The surface that this binder covers has two parts: a helical face where small greasy side chains sit among acidic ones, and a neighboring loop with exposed backbone, an aromatic ring and positive charge. It belongs to a phage protein, or perhaps to one domain of it, and the binder is a nanobody, which makes contact mainly through its three variable loops, CDR1, CDR2 and CDR3. Each effect described below is read from how a structure prediction model rates the interface, so structures and outcomes alike are computed, not measured.

Target sequence: MTLPENYRRVLNLIKVGADNPITGAEISLILKLEERSVQSIISSLITRYNVPIIGIRHGFNRGYFIPANKEELLGGAKAFYNQVQKEQERLSVLLNADLTSYKELLKGG

Starting nanobody sequence: QVQLVESGGALVQPGGSLRLSCAASGFTFGNAVFRWYRQAPGKEREWVAGMSARTGISSYEDSVKGRFTISRDDARNTVYLQMNSLKPEDTAVYYCNVDWDDDYWGQGTQVTVSS

The predicted pose of the binder on its target:
Amino acid sequence: MTLPENYRRVLNLIKVGADNPITGAEISLILKLEERSVQSIISSLITRYNVPIIGIRHGFNRGYFIPANKEELLGGAKAFYNQVQKEQERLSVLLNADLTSYKELLKGG
Amino acid sequence: QVQLVESGGALVQPGGSLRLSCAASGFTFGNAVFRWYRQAPGKEREWVAGMSARTGISSYEDSVKGRFTISRDDARNTVYLQMNSLKPEDTAVYYCNVDWDDDYWGQGTQVTVSS
Repeated sequence: MTLPENYRRVLNLIKVGADNPITGAEISLILKLEERSVQSIISSLITRYNVPIIGIRHGFNRGYFIPANKEELLGGAKAFYNQVQKEQERLSVLLNADLTSYKELLKGG
Repeated sequence: QVQLVESGGALVQPGGSLRLSCAASGFTFGNAVFRWYRQAPGKEREWVAGMSARTGISSYEDSVKGRFTISRDDARNTVYLQMNSLKPEDTAVYYCNVDWDDDYWGQGTQVTVSS
């Protein structure tokens, strides 16, 4: 597996641990790459190269890091994880639903 | 709400010095990234310098490296651009930019380097 030069340069700046974040803007400053390019590279590192990069958008610890353990991984992905759980609940309802039972809820009205 | 107000732009002779200020309000500096951009008439806006508040890392466009220095005063929530050895090519409107939770821009201040 071979990374393009700029992908390697970006990945080298992303540290392990939630206490060591680096923002896209900071990476852009160091490497003199446009922020859009940095964002695109990070997206590809995640989706094409399976690098476990967590991005925190707000707060003192905003920025990118590689989780040091599962607690950091799940904490960083909590909002997305909760969304996936809600979608799984909806799917379960649909897969188990009777196609006509909902009509009882419309009676009386 | 975030507000940025640039000041310090002036007419100066080649070789002169000037310090631009960017007074910020509506956030604390903590983890923001500060940048200066400039735009000469008829040209695209170009990046000049930047600084991470969290790490203190700064970076400069090659043509200004060694002549310009970005700095900050946390007590006054102000970012500075010290410009030395000014050249006619530095003539532009200079803009302050802050990357915090979104991109924020000031209105710009005019710097003119002319004999």

Residues are numbered sequentially along each chain shown. On the target, Ala25, Glu26, Leu29, Ile30 and Glu35 form the helical part of the site, while Pro21 to Thr23, Lys32 and the stretch from Arg57 to Arg62 are loop. In the starting model, the binder's Arg35 forms a salt bridge with the target's Glu35, and its Arg54 forms one with Glu26. Val33 packs between them on Ala25 and Glu26. The binder's Asp99 and Asp103 lie near the target's Glu35, a like charge. This starting design is the first reference, and each candidate is compared with the reference of the moment.

The first candidate has phenylalanine in place of Thr55, in CDR2. The threonine makes only slight contact with the target's Glu26, so the swap puts a large aromatic ring at the edge of the interface. It is a poorer predicted binder, and the reference stays. The model doesn't settle on a reliable placement, so no new contacts can be read; a greasy ring beside an acidic residue may simply be a poor match.

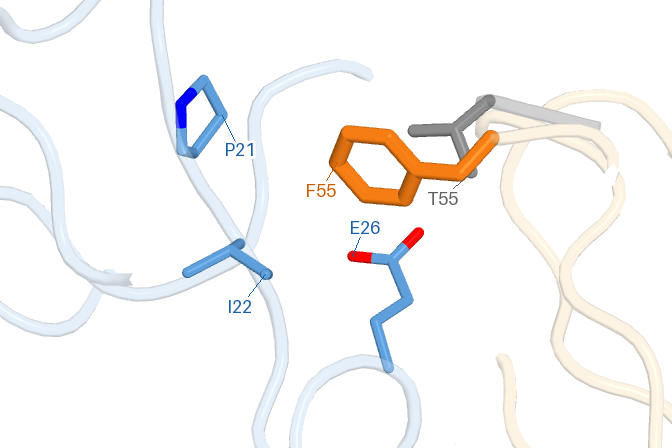
Phenylalanine in place of the binder's Thr55, with the old side chain in gray, the new one in orange and the target's Pro21, Ile22 and Glu26 in blue. Throughout, dashed lines are the polar contacts of just the one model drawn; the text counts only contacts that most of the models share.

Next come three swaps together: methionine in place of Arg35, tryptophan in place of Gly50 and glutamine in place of Asp99. Arg35 holds the salt bridge with the target's Glu35. Gly50 lightly touches Leu29. Asp99 packs on Ala25 and bonds through its backbone to Arg62, though it sits near the like charge of Glu35. The candidate comes out behind in the prediction and is dropped. Its pose is too uncertain to interpret, but methionine has no charge with which to answer Glu35, which probably contributes.

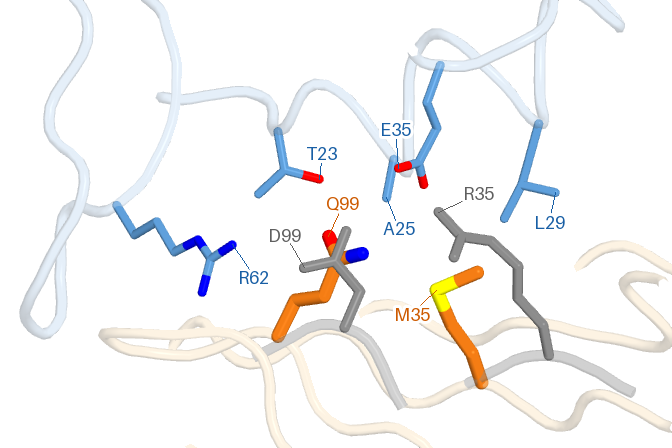
Methionine in place of the binder's Arg35 and glutamine in place of Asp99, near the target's Thr23, Ala25, Leu29, Glu35 and Arg62.

Another trio follows: serine in place of Asn31, glycine in place of Asp102 and glutamate in place of Asp103. The Asn31 side chain hydrogen-bonds to the backbone of the target's Gly59, while its own backbone bonds to Arg62. Asp102 has no steady contact, and Asp103 is the acid near Glu35. This time the prediction hardly moves, and the reference is kept. Ser31 keeps the backbone bond to Arg62 and packs on Phe60 but loses the bond to Gly59, and Glu103 no longer sits close to Glu35. The gains and losses may roughly cancel.

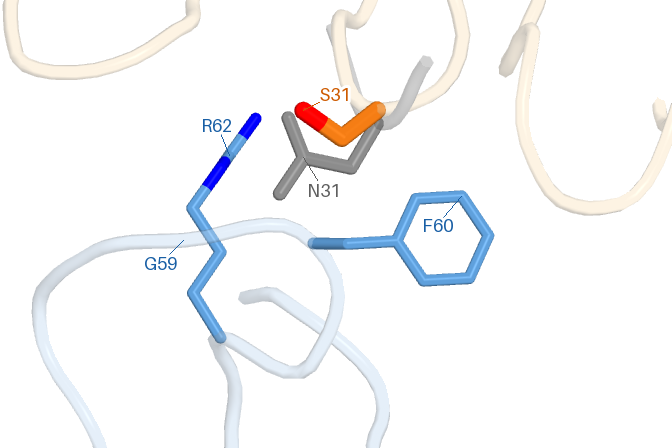
Serine in place of the binder's Asn31, near the target's Gly59, Phe60 and Arg62.

The same region changes again with serine in place of Gly30, glycine in place of Asn31 and glutamate in place of Asp101. Gly30 has no steady contact, Asn31 has those just described, and Asp101 only grazes the target's Arg57 and His58. The candidate is a better predicted binder and becomes the reference, carrying all three swaps. Gly31 keeps its backbone bond to Arg62. Glu101 now hydrogen-bonds to His58 and to the backbone of Gly59, and the neighboring Trp100 packs on Gly59 and Arg62. The longer acid probably reaches the loop better than aspartate does, though the three swaps can't be credited separately.

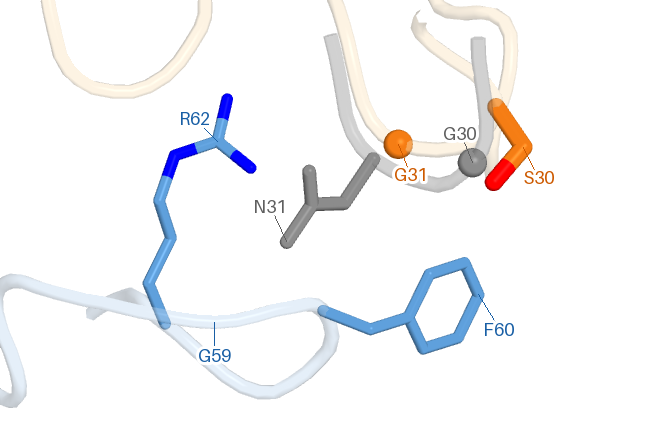
Serine in place of the binder's Gly30 and glycine in place of Asn31, near the target's Gly59, Phe60 and Arg62.

Two swaps now join: lysine in place of Arg54 and phenylalanine in place of Asp99. In the reference, the Arg54 side chain hydrogen-bonds to the backbone of Pro21, Phe60 and Arg62, and also forms the salt bridge with Glu26. Asp99 still has its contacts with Ala25 and Arg62. The result is a far poorer predicted binder, and neither swap is kept. There is no dependable pose to examine. Lysine keeps the positive charge but has fewer groups for hydrogen bonding, so it may not replace all that arginine does.

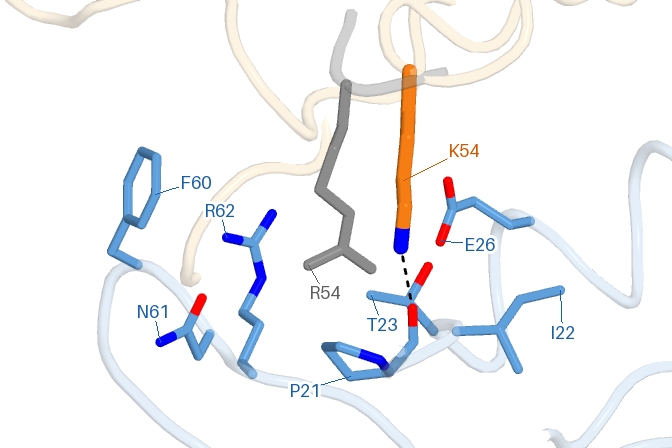
Lysine in place of the binder's Arg54, near the target's Pro21, Glu26, Phe60 and Arg62.

A single swap follows in CDR1: proline in place of Thr28, a residue with no steady contact with the target. The candidate comes out far ahead in the prediction, and Pro28 is carried forward. Proline packs on the target's Phe60, a sensible pairing of a nonpolar side chain with an aromatic ring. Elsewhere, Trp47 now packs on Leu29 and Asp99 forms a salt bridge with Arg62, while Trp100 loses its backbone bond to Arg62.

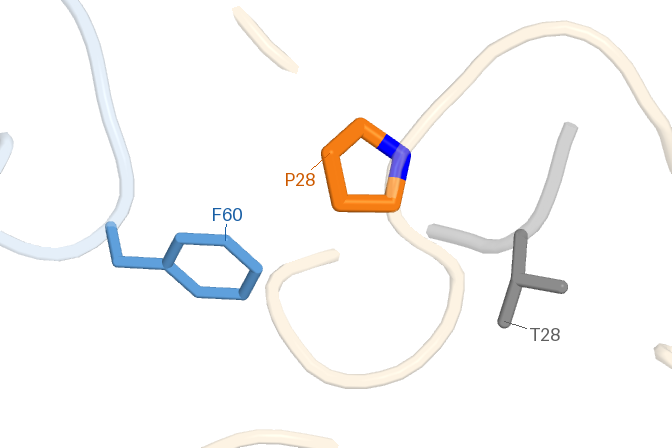
Proline in place of the binder's Thr28, beside the target's Phe60.

The next candidate puts threonine back in place of Pro28, and adds glycine in place of Ala32 and leucine in place of Thr55. Pro28 packs on Phe60, Ala32 lightly touches Arg62, and Thr55 still makes only slight contact with Glu26. It is a poorer predicted binder, so Pro28, Ala32 and Thr55 all remain. Leu55 does pack on Ile22 and Glu26, but Thr28 has no steady contact and the salt bridge between Asp99 and Arg62 disappears. Losing the proline's nonpolar contact is a likely part of the cause.

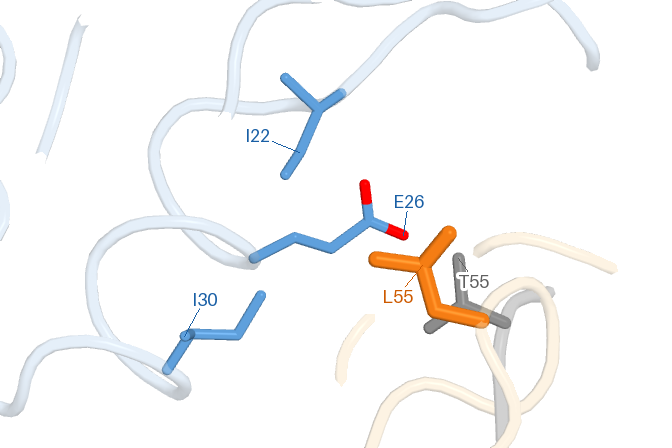
Leucine in place of the binder's Thr55, near the target's Ile22, Glu26 and Ile30.

Now leucine goes in place of Gly31, alone. The glycine contributes a backbone hydrogen bond to the target's Arg62. With this one change the candidate falls far behind in the prediction, and Gly31 stays. Leu31 packs on Phe60, but the bond to Arg62 is gone, as are Val33's packing on Glu26, Trp47's on Leu29 and Arg54's bond to the backbone of Phe60. The added bulk probably disturbs more than its greasy contact repays.

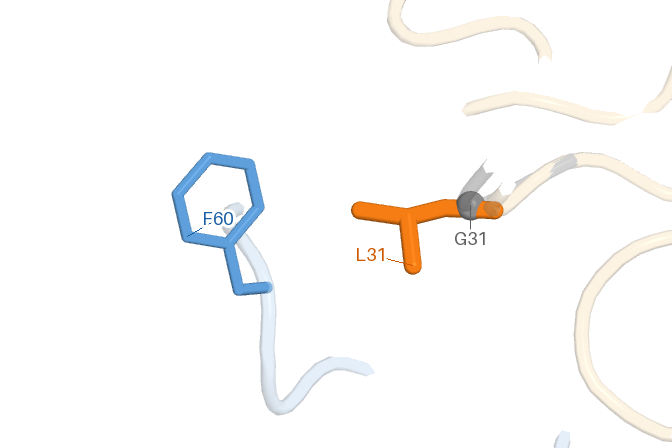
Leucine in place of the binder's Gly31, beside the target's Phe60.

Isoleucine in place of Arg35 comes together with asparagine in place of Asp103. The first removes the partner of the target's Glu35; the second removes a like charge near that same residue. The pair makes a poorer predicted binder, and the reference is unchanged. Ile35 finds no steady contact and Asn103 only grazes Glu35. Easing the repulsion doesn't seem to make up for the lost salt bridge.

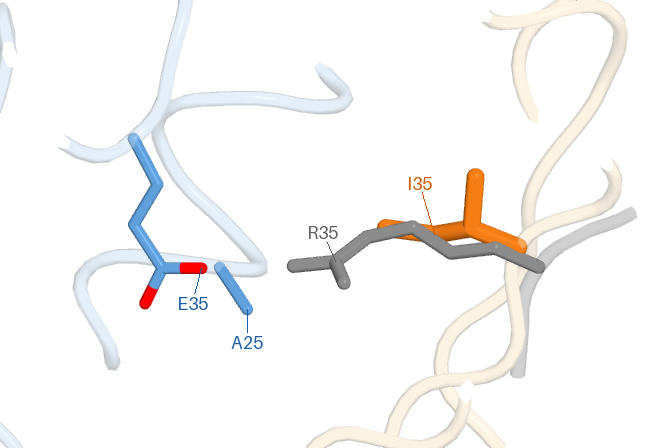
Isoleucine in place of the binder's Arg35, near the target's Ala25 and Glu35.

Glycine in place of Val33 is tested by itself. The valine packs on the target's Ala25, Glu26 and Leu29, near the middle of the helical face. The candidate is a far poorer predicted binder, and Val33 is retained. No trustworthy pose emerges, but glycine has no side chain to fill the space, so lost nonpolar packing is the likely reason.

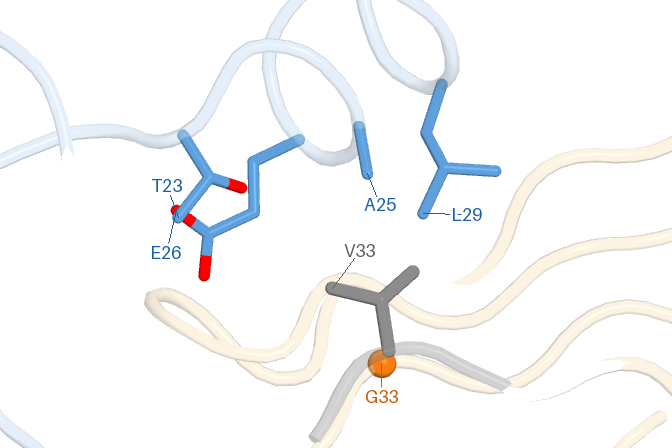
Glycine in place of the binder's Val33, laid onto the earlier design's pose, near the target's Thr23, Ala25, Glu26 and Leu29.

Two polar swaps come next: asparagine in place of Ser59 and glutamine in place of Glu101. The Ser59 side chain bonds to the backbone of Leu29 and packs on that residue. Glu101 bonds to His58 and to the backbone of Gly59. Together they come out behind in the prediction, and neither is adopted. Asn59 keeps the serine's contacts and adds packing on Lys32, whereas Gln101 packs on His58 without either hydrogen bond. Loss of the negative charge at position 101 may matter, though the pair isn't separated.

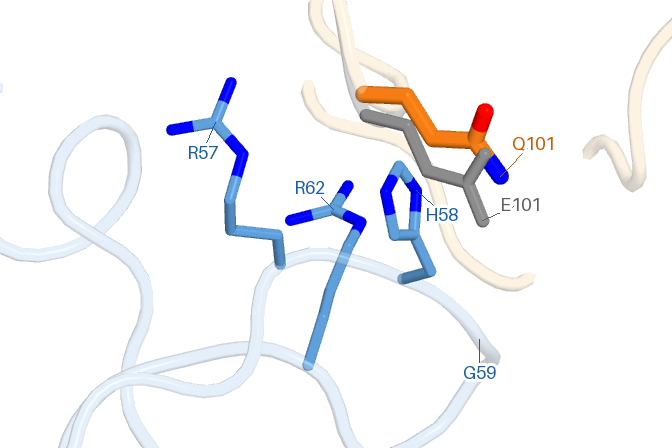
Glutamine in place of the binder's Glu101, near the target's Arg57, His58, Gly59 and Arg62.

Glycine in place of Ala32 returns, now with arginine in place of Thr55. As before, Ala32 lightly touches Arg62 and Thr55 lightly touches Glu26. This candidate is a better predicted binder, and both swaps enter the reference. Gly32 touches the target much as alanine did. Arg55 hydrogen-bonds to the backbone of Pro21 and packs on Ile22 and Glu26, while Glu101 loses its bond to His58. A long, positively charged side chain suits a place beside an acid, so arginine is the likelier contributor, but glycine's share is unknown.

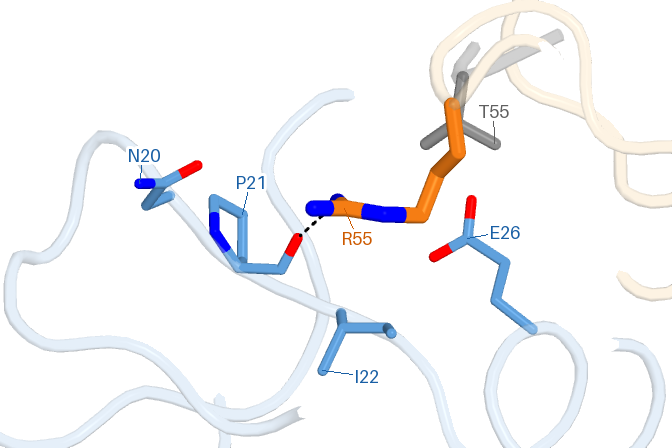
Arginine in place of the binder's Thr55, near the target's Asn20, Pro21, Ile22 and Glu26.

Leucine in place of Ala53 is another lone swap in CDR2, at a position without steady target contact. The prediction puts this candidate ahead, and Leu53 is carried forward. The leucine itself still makes no steady contact. The one recorded gain is that neighboring Arg54 packs on Phe60, so any benefit may be indirect; the contacts don't fully explain it.

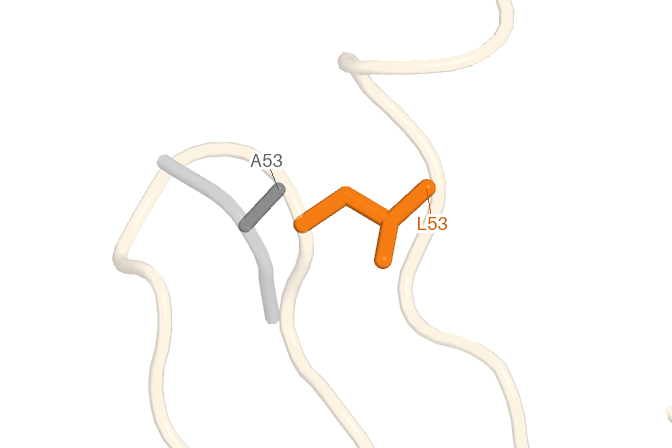
Leucine in place of the binder's Ala53, with no target residue close enough to be drawn.

Aspartate in place of Gly31 is paired with tryptophan in place of Asp99. Gly31 supplies its backbone bond to Arg62. Asp99 has a backbone bond and a salt bridge to that same arginine, packs on Ala25 and lies near Glu35. The pair is a far poorer predicted binder, and the reference holds. Asp31 actually gains a salt bridge with Arg62, and Trp99 packs on Thr23, Ala25 and Arg62. Yet Arg54 loses its bonds to the backbone of Pro21 and Phe60, and Trp47 loses Leu29. The large new ring may be what upsets these neighbors, but the two swaps aren't tested apart.

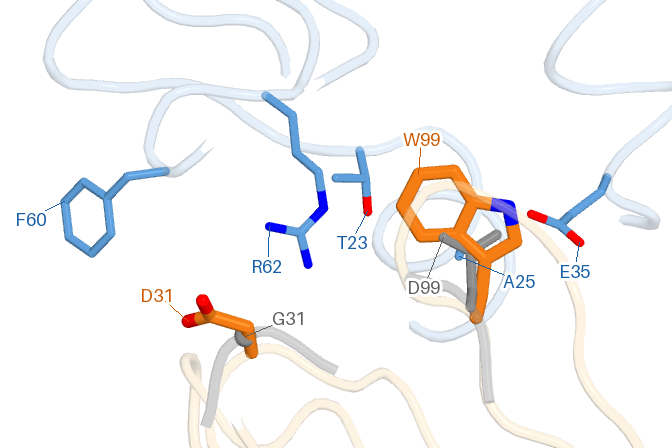
Aspartate in place of the binder's Gly31 and tryptophan in place of Asp99, near the target's Thr23, Ala25, Glu35, Phe60 and Arg62.

Lysine in place of Arg35 keeps the positive charge opposite the target's Glu35, and threonine in place of Gly50 adds a small side chain near Leu29. The combination comes out behind in the prediction, so Arg35 and Gly50 stay. Lys35 does preserve the salt bridge, and Thr50 packs on Leu29. However, Trp47's packing on Leu29 and Ser59's bond to that residue's backbone are both lost. Extra bulk at position 50 could be responsible, though lysine can't be ruled out.

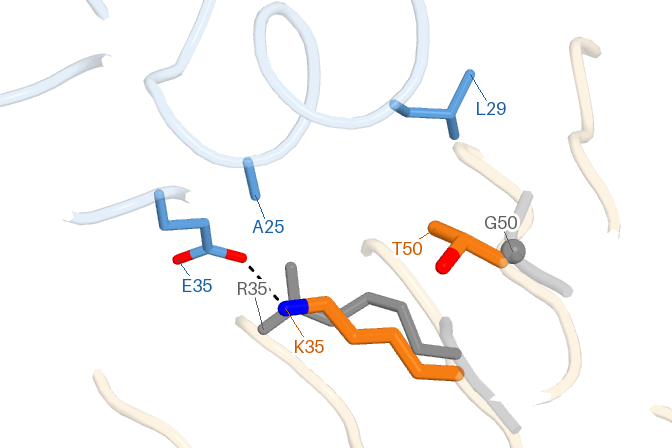
Lysine in place of the binder's Arg35 and threonine in place of Gly50, near the target's Ala25, Leu29 and Glu35.

Three swaps make up the next candidate: isoleucine in place of Ser59, tyrosine in place of Trp100 and aspartate in place of Glu101. Ser59 bonds to the backbone of Leu29, Trp100 packs on Gly59, Phe60 and Arg62, and Glu101 packs on His58 and bonds to the backbone of Gly59. The trio is a poorer predicted binder, and none of it is kept. Tyr100 holds the tryptophan's packing and adds a bond to the backbone of Phe60, and Ile59 packs on Leu29, Ile30 and Lys32. Against that, the side-chain bonds from positions 59 and 101 vanish, as does Arg35's salt bridge with Glu35. Losing these polar contacts probably outweighs the added packing.

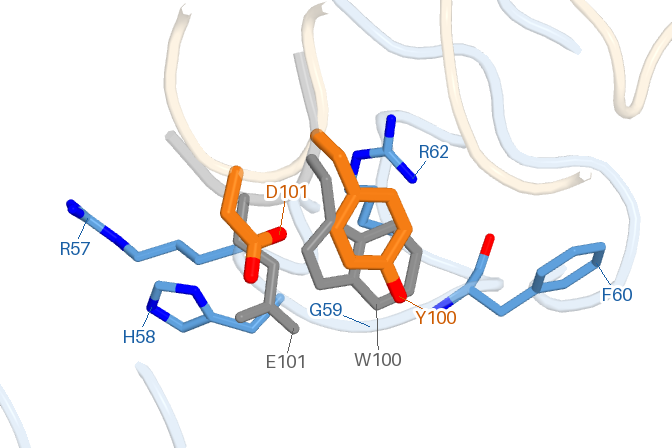
Tyrosine in place of the binder's Trp100 and aspartate in place of Glu101, near the target's Arg57, His58, Gly59, Phe60 and Arg62.

The overall best is therefore the reference that took on Leu53. It also carries Pro28, Ser30, Gly31, Gly32, Arg55 and Glu101, and it is a far better predicted binder than the starting design.

Best design sequence: QVQLVESGGALVQPGGSLRLSCAASGFPFSGGVFRWYRQAPGKEREWVAGMSLRRGISSYEDSVKGRFTISRDDARNTVYLQMNSLKPEDTAVYYCNVDWEDDYWGQGTQVTVSS

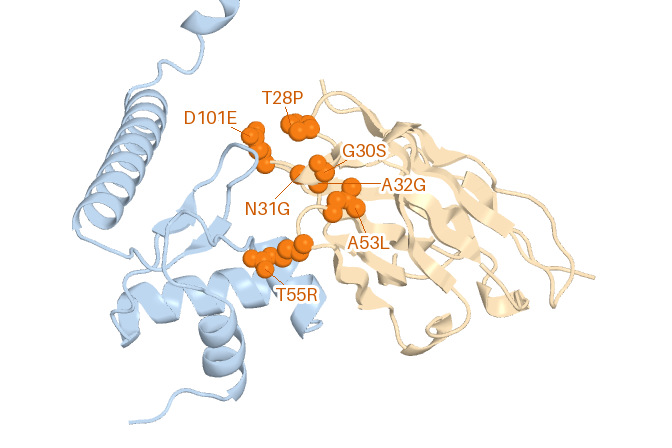
The whole complex of the best design, with the target in pale blue, the binder in pale orange and the side chains that differ from the start as orange spheres.

For this target, the predictions favor a binder that matches charge on the helical face and fits closely against the loop. Position 33 wants a compact nonpolar side chain such as valine, since glycine alone costs a great deal. Position 35 favors arginine facing the target's Glu35: both uncharged replacements come out behind, and so does lysine, though always in company. Arginine also looks best at 54, where it reaches both Glu26 and the loop backbone, and at 55, where phenylalanine alone does worse.

Toward the loop, proline at 28 is the clearest gain, resting against Phe60. Position 31 favors glycine over bulky leucine, and glutamate at 101 fares better than glutamine or aspartate in the combinations tried. Keeping Ser59, Asp99 and Trp100 is the safer choice, although their replacements were never tested alone. Leucine at 53 helps for reasons the contacts leave open. What to avoid is bulk at 31, an empty space at 33, and new greasy contacts bought at the price of salt bridges or hydrogen bonds.